The target is a HYDIN/VesB/CFA65-like Ig-like domain-containing protein from Bacteriovoracaceae.

Target sequence (possibly a single domain): MKKLLLACSLLLSLPVFAKTNVQGNIELSSEKGVERHYYHFGVQRVHSYSSIAYRVTNTGTTPLNMIRATIGGTNYGASTNCRTLQPGERCSFRIDYRPFFEGYHTGRFTLSFDQDSHIVVDVSGQAVR

Starting minibinder: MKELLELILKTFDEMINFQVEMEKNAGDKKRKMYKEHAKNNIGAIKEFLKKYAEEGEVSIEEVIKEIEKRIEKEKDPEKKEYFKELLEEIKELQ

The two are predicted to dock like this:
């Protein structure tokens, strides 16, 4: 039952209680390795909504093809329009924090492209009543 | 009120520790991104405290006093500037 509810909430990416529109810019190329970032959502009320969005730019000379996008961690969701990214093209992704209970909550978004190119964003948030 | 404020300031301190370290070691593009993250966190704290003050759960005057004490104790000039930015935004709630 709880797993089904979490799956349903991941399909509903409505920003009803959006607090801020923070943008970051991440440049990718066909270099090997992982682009690692971290974002702390800060102290939030239970049942609030906040998000962070990132722009991704292919600064290399070959196309990058998205293989997989995953979001882990209770209370977190994500969405992305990244697919094939030609040289110079941009796409974006958003990580959503919707705490349903008090506590310190961690999550991880992973966006993988071919050519061994990956983005990992670790997130945290502190929920209070 | 005191426990919540301690948690907010502790959380902010932890975030800016990360931001300050990244700014020292990152290239110009990442530095800009982390400064935007810090600005976003300051804005979120401001909105959070605004709502709590409207509900009578915190006193903005007391919040200002605690931030001023935190600034006085801070030895790292870069962190001190982030706390001063937070203070200026919270003063707008008065």
């Amino acid at each position: 039952m709880k797993k089904l509810l979490l799956a349903c909430s991941l399909l509903l990416s409505l920003p009803v209680f959006a607090k801020t529109n923070v943008q970051g810019n991440i440049e990718l190329s066909s270099e090997k390795g992982v682009e690692r970032h971290y974002y702390h959502f800060g102290v939030q009320r239970v049942h609030s909504y906040s998000s962070i969005a990132y722009r991704v730019t292919n600064t290399g000379t070959t196309p990058l093809n998205m293989i997989r996008a995953t979001i882990g961690g209770t209370n977190y969701g994500a969405s992305t329009n990244c697919r094939t990214l030609q040289p110079g093209e941009r796409c974006s992704f958003r990580i959503d924090y919707r705490p349903f209970f008090e506590g310190y909550h961690t999550g991880r978004f992973t966006l993988s492209f071919d050519q061994d190119s990956h983005i990992v964003v670790d997130v945290s948030g502190q929920a209070v009543r | 009120m005191k426990e919540l404020l301690e948690l907010i300031l502790k959380t902010f301190d932890e975030m800016i520790n990360f931001q300050v370290e990244m700014e020292k070691n990152a290239g110009d593009k990442k530095r800009k991104m982390y400064k935007e993250h810090a600005k976003n966190n300051i804005g979120a704290i401001k909105e959070f405290l605004k709502k709590y003050a409207e509900e009578g759960e915190v006193s903005i005057e007391e919040v200002i006093k605690e931030i001023e004490k935190r600034i006085e104790k801070e030895k790292d000039p870069e962190k001190k500037e982030y706390f001063k930015e937070l203070l200026e935004e919270i003063k707008e709630l008065q």

Every structure and binding effect here comes from a model's prediction of the interface, not from measurement.

## Mutant 1: L4K

By the model's reckoning, L4K made a stronger binder than the starting design. The binder's L4, on helix 1, had only grazed target V128, and the lysine found no lasting partner.

Elsewhere, binder M22 met target Y38, binder M33 met target N25, and binder H37 hydrogen-bonded to the backbone of target Q23. Binder I8 lost its contact, and binder N40 and Y52 each lost a hydrogen bond. Lysine may suit a largely exposed position better than leucine, though the contacts offer no clear explanation. This mutant became the parent.

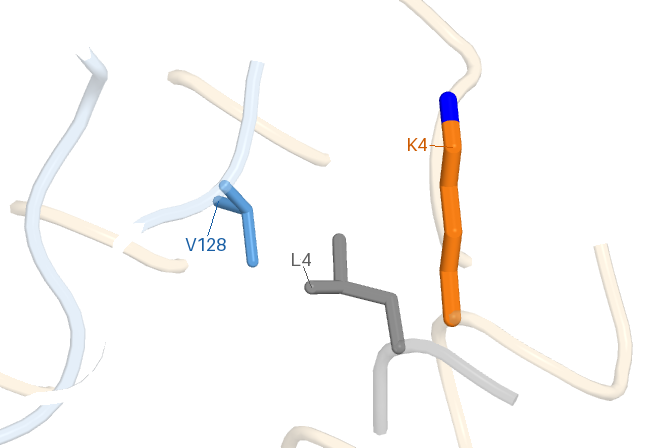
L4K near target V128, with the old side chain in gray, the new one in orange and the target in blue. In every panel, a dashed line is a polar contact in that particular model; some don't hold up in repeat predictions, and the text doesn't count them.

## Mutant 2: M33Q

Given M33Q, the mutant was expected to fall far short of the parent in binding. On the binder's helix 2, M33 had rested against target G24, N25 and H37. Glutamine kept none of these contacts, and the binder docked differently. The two side chains have similar reach, so this patch probably favors methionine's nonpolar surface. The parent stayed.

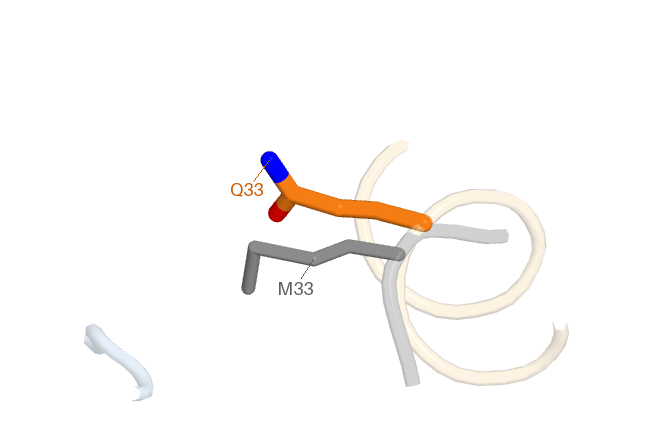
M33Q, with the old binder laid onto the new pose and no target residue close enough to draw.

## Mutant 3: E89D

Predicted binding for E89D seemed far weaker than for the parent. The binder's E89 sat on helix 4 without a regular target partner, yet shortening it left the model unable to place the binder reliably. Aspartate is a poorer helix former than glutamate, which might matter, but the contacts don't explain the loss. The change was dropped.

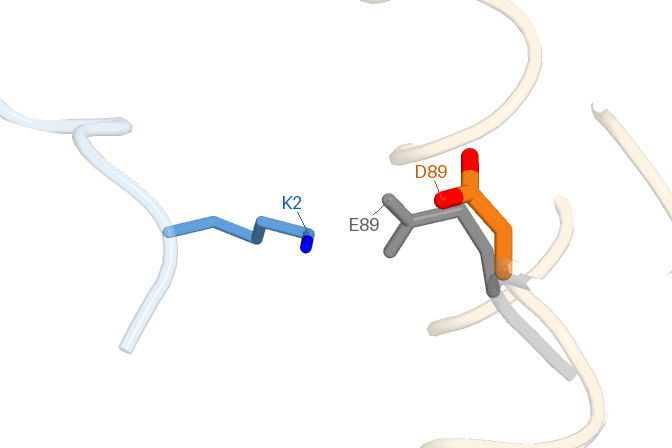
E89D and target K2, with the mutant laid onto the parent's pose.

## Mutant 4: F48N

What F48N did, basically, was give predicted binding a large boost. The binder's F48, on helix 2, had leaned against target V43, R45 and V128. Asparagine traded that for a hydrogen bond to the backbone of target V43, and the pose shifted.

Binder I8 regained target V43 and binder T11 met target H40, while binder T11, K30 and M33 lost touch with target V43, H37 and G24, respectively. Binder K4 also ended up near the like-charged target R45. A small amide that can pair with exposed backbone apparently suited this spot better than a bulky ring. The parent now carried L4K+F48N.

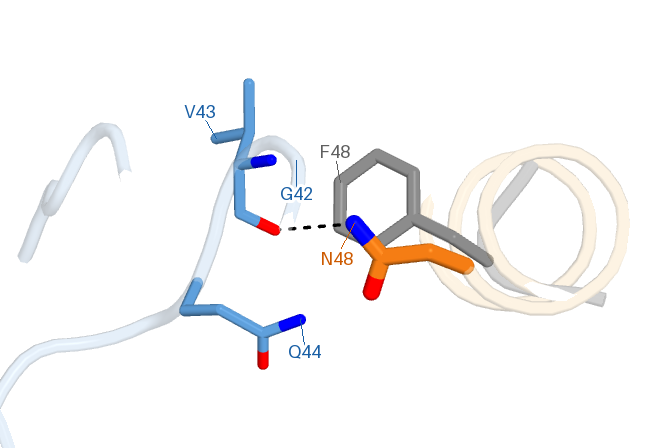
F48N beside target G42, V43 and Q44, with the old binder laid onto the new pose.

## Mutant 5: I90V

The model rated I90V a much weaker binder than the parent. Binder I90, on helix 4, had no persistent contact with the target, but with valine the docking became uncertain. Losing a methylene group could loosen the binder's own packing, although the interface contacts give no answer. Isoleucine stayed.

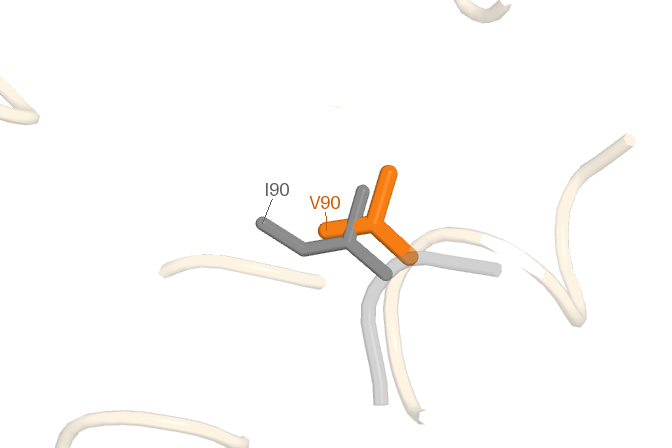
I90V laid onto the parent's pose, with no target residue near enough to show.

## Mutant 6: M15G

With M15G, binding was expected to drop far below the parent's. The binder's M15, on helix 1, had lain against target H40, and the glycine mutant had no dependable docked structure. Glycine removes the side chain that covered the histidine ring and also tends to destabilize helices, so either effect could have contributed. The parent was kept.

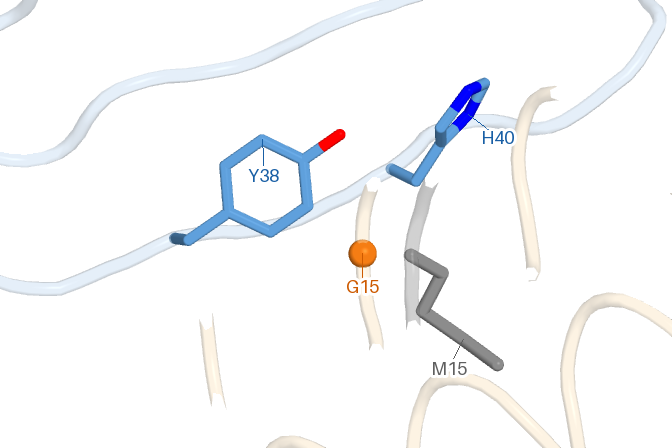
M15G near target Y38 and H40, with the mutant laid onto the parent's pose.

## Mutant 7: Y52W

Modelled binding for Y52W came out much lower than for the parent. Binder Y52, on helix 2, had hydrogen-bonded to the backbone of target V43 and nestled against target V43 and R45. Tryptophan preserved all of that and added target Q44 and V128, while binder K4 also reached that valine.

The contacts therefore don't account for the result. Tyrosine's size and hydroxyl may simply fit better, and touching more of the target was no guarantee of improvement. The change was discarded.

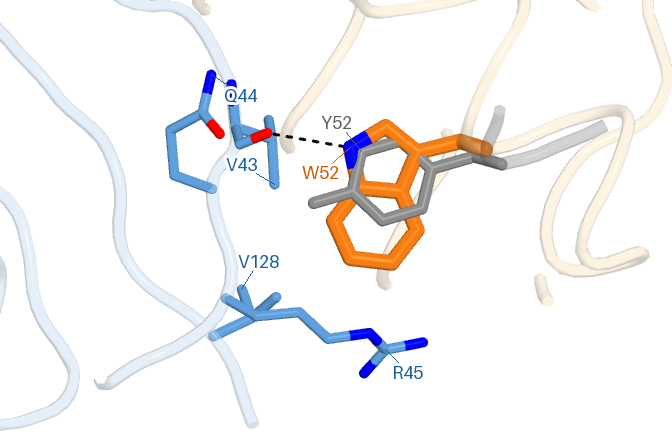
Y52W among target V43, Q44, R45 and V128.

## Mutant 8: N41D

In essence, N41D sharply reduced predicted binding. On helix 2, binder N41 had touched target Y39 and hydrogen-bonded to the backbone of target H40. With aspartate, the model could not settle on a placement. Aspartate has nearly the same shape, but it is charged and cannot donate a hydrogen bond, which probably makes it a poor partner for this stretch of backbone. Asparagine stayed.

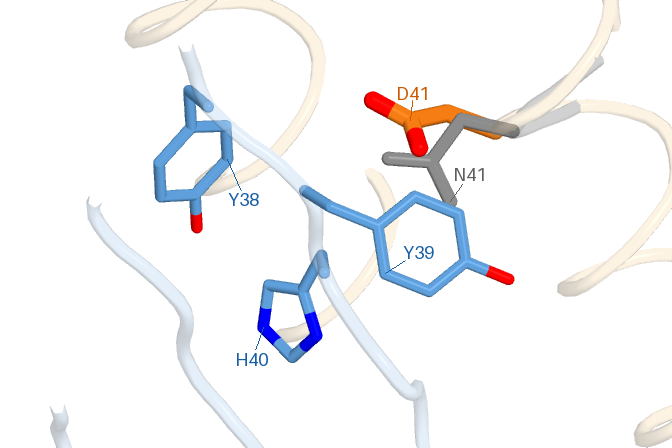
N41D by target Y38, Y39 and H40, with the mutant laid onto the parent's pose.

## Mutant 9: L7F

As the model saw it, L7F was a far weaker binder than the parent. Binder L7, on helix 1, had sat against target Q126, and the phenylalanine mutant gave no trustworthy pose. Both residues are hydrophobic, so shape was the likelier issue, with a rigid ring perhaps crowding a space that leucine fitted. The parent stood.

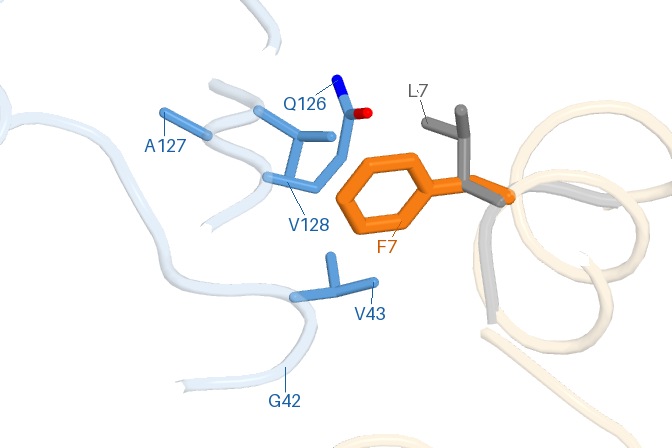
L7F near target G42, V43, Q126, A127 and V128, with the mutant laid onto the parent's pose.

## Mutant 10: N40Y

Given N40Y, the mutant was expected to trail the parent's binding by a wide margin. Binder N40, on helix 2, had formed a hydrogen bond to the backbone of target Q23. Tyrosine left the binding mode unresolved. Its hydroxyl lies much farther out than asparagine's amide, so it likely could not make the same bond without pushing the helix away. The change was not kept.

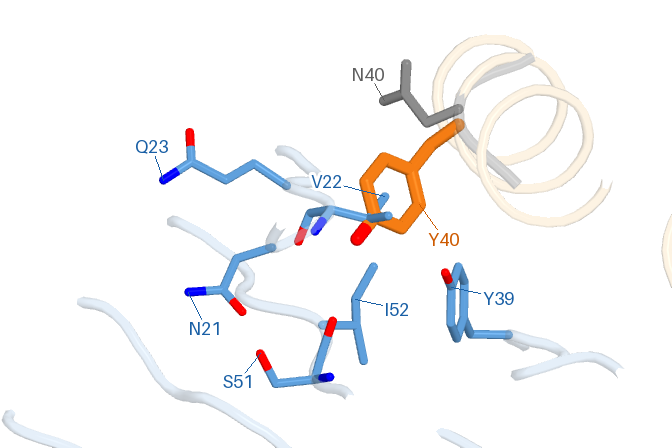
N40Y near target V22, Q23, Y39 and I52, with the mutant laid onto the parent's pose.

## Mutant 11: H37N

Predicted binding for H37N seemed stronger than for the parent. The binder's H37, on helix 2, had contacted target G24 and Y54 and hydrogen-bonded to the backbone of target N25. Asparagine gave up the tyrosine but retained the other two interactions.

Meanwhile, binder Q19 gained a hydrogen bond to the backbone of target Y38, binder M22 reached target R36, and binder M33 met target N25. The smaller side chain may have let both helices settle closer while preserving the backbone bond. The parent now carried L4K+H37N+F48N.

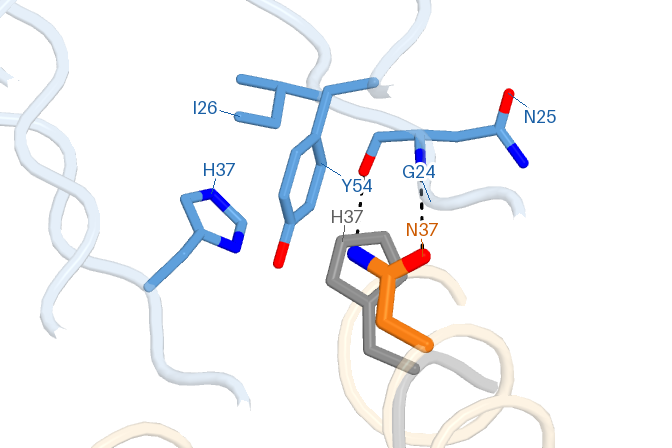
Binder H37N among target G24, N25, I26, H37 and Y54.

## Mutant 12: Y34F

What Y34F did was cut predicted binding steeply. Binder Y34, on helix 2, had rested on target H37 while hydrogen-bonding to the backbone of target R36. With phenylalanine, the model lost confidence in the complex. Only the hydroxyl was removed, which points to that backbone bond as an important anchor. Tyrosine stayed.

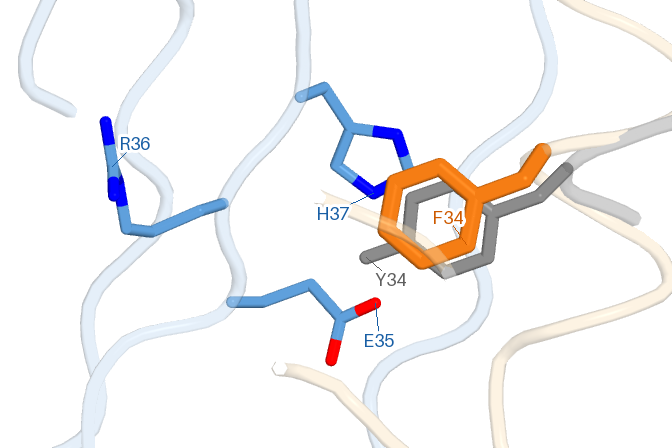
Y34F beside target E35, R36 and H37, with the mutant laid onto the parent's pose.

## Mutant 13: E55S

By the model's reckoning, E55S was about as good a binder as the parent. Binder E55, on helix 2, had formed a salt bridge with target R45, which serine only brushed. The pair apparently contributed little, as often happens with salt bridges exposed to water. With no gain, the parent was retained.

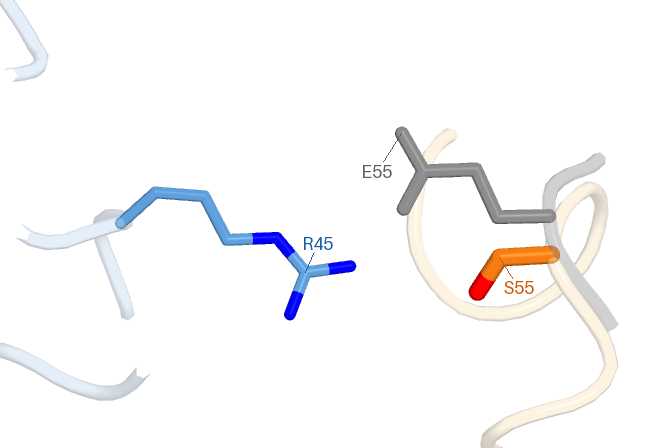
E55S next to target R45.

## Mutant 14: M15S

Carrying M15S, the mutant was expected to bind far less well than the parent. Serine lost binder M15's contact with target H40 and only skimmed target Y104. The pose moved, and binder M22 came away from target H37. Together with the glycine result, this suggested that the position needs a long nonpolar side chain to cover the histidine. Methionine stayed.

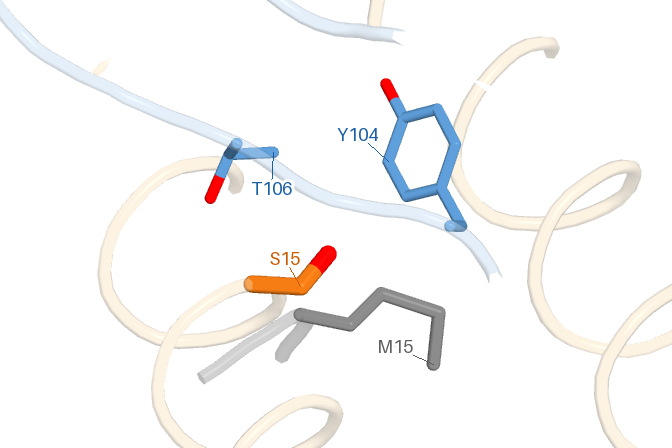
M15S near target Y104 and T106, with the old binder laid onto the new pose.

## Mutant 15: L7Q

Computed binding for L7Q looked much weaker than for the parent. Where binder L7 had pressed against target Q126, glutamine made only a glancing contact with target E102. Binder Q19 also lost its hydrogen bond to the backbone of target Y38. Since a polar chain and an aromatic ring had both fared badly here, the site seemed to favor a medium-sized aliphatic residue. The change was dropped.

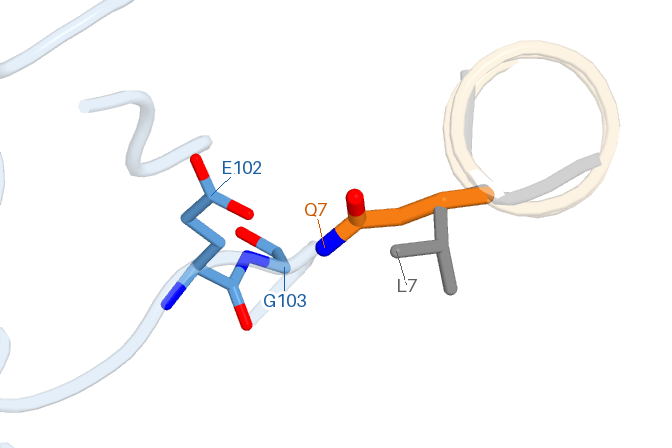
L7Q near target E102 and G103, with the old binder laid onto the new pose.

## Mutant 16: Y52K

Put simply, Y52K greatly reduced predicted binding. Binder Y52 had supplied a hydrogen bond to the backbone of target V43 and a ring against target V43 and R45. The lysine mutant could not be docked convincingly. It lacked the ring and would bring a positive charge near the arginine. Tryptophan had lost too, so the preference appeared to be for tyrosine in particular. The parent stayed.

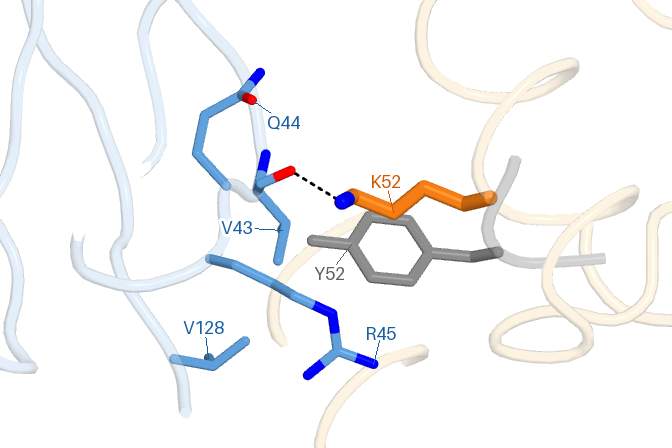
Y52K among target V43, Q44, R45 and V128.

## Mutant 17: K30L

The model judged K30L a far weaker binder than the parent. Binder K30, on helix 2, had lain along target E35 and formed a salt bridge with it. With leucine, no reliable pose emerged. Leucine offers nonpolar surface but no charge to match the glutamate, so this pairing probably mattered more than the one at binder E55. Lysine was kept.

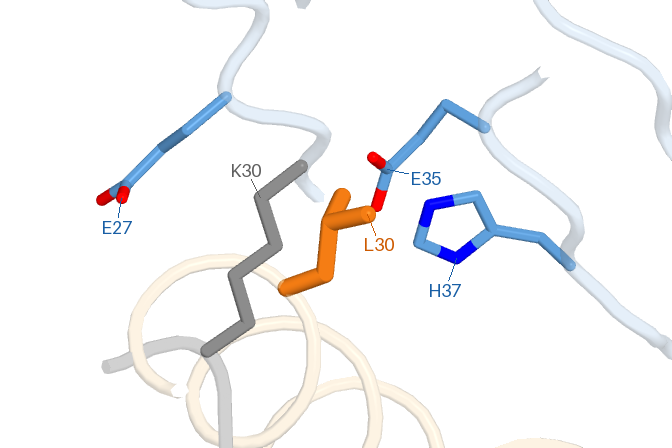
K30L near target E27, E35 and H37, with the mutant laid onto the parent's pose.

## Mutant 18: L7F

Given L7F, this time in a parent that included H37N, the mutant was again expected to fall well short in binding. Replacing binder L7, which still touched target Q126, once more left the placement uncertain. The change on helix 2 had evidently not made the ring any easier to accommodate. Leucine stayed.

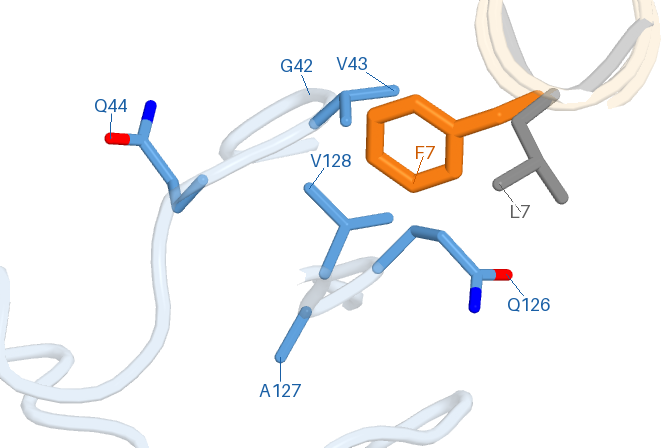
L7F near target G42, V43, Q44, Q126, A127 and V128, with the mutant laid onto the parent's pose.

## What the predictions favor

The best design was L4K+H37N+F48N, predicted to bind far better than the start and with a confidently modelled interface.

Final sequence: MKEKLELILKTFDEMINFQVEMEKNAGDKKRKMYKENAKNNIGAIKENLKKYAEEGEVSIEEVIKEIEKRIEKEKDPEKKEYFKELLEEIKELQ

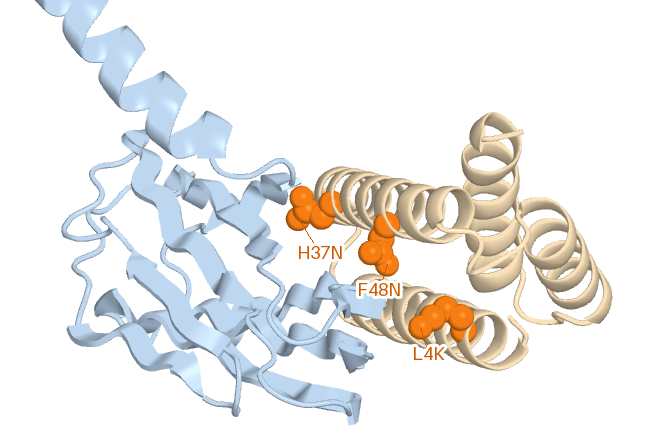
The final complex, with the target in pale blue, the binder in pale orange and the changed side chains as orange spheres.

Above all, the predictions favored hydrogen bonds from binder helix 2 to the backbone of the target's strands. Compact, neutral amides suited this job: binder N37, N40, N41 and N48 bonded to target N25, Q23, H40 and V43, respectively. Binder Y34 and Y52 added backbone bonds to target R36 and V43.

Between these bonds, the model preferred well-fitted nonpolar side chains: binder L7 against target Q126, binder M15 against target H40, and binder M33 against target N25 through E27 and H37. Binder F18 and M22 covered target Y38, though neither was varied. Among the charges, binder K30 opposite target E35 looked worth keeping, while binder E55 was dispensable. Lysine beat leucine at binder position 4 without a clear contact to explain it.

The predictions argued against extra bulk at binder positions 7, 40 and 52, small or polar replacements for the nonpolar contacts, a charge at 41 or 52, and loss of the hydroxyl at 34. Even conservative changes at binder positions 89 and 90, which made no lasting target contact, were predicted to be costly.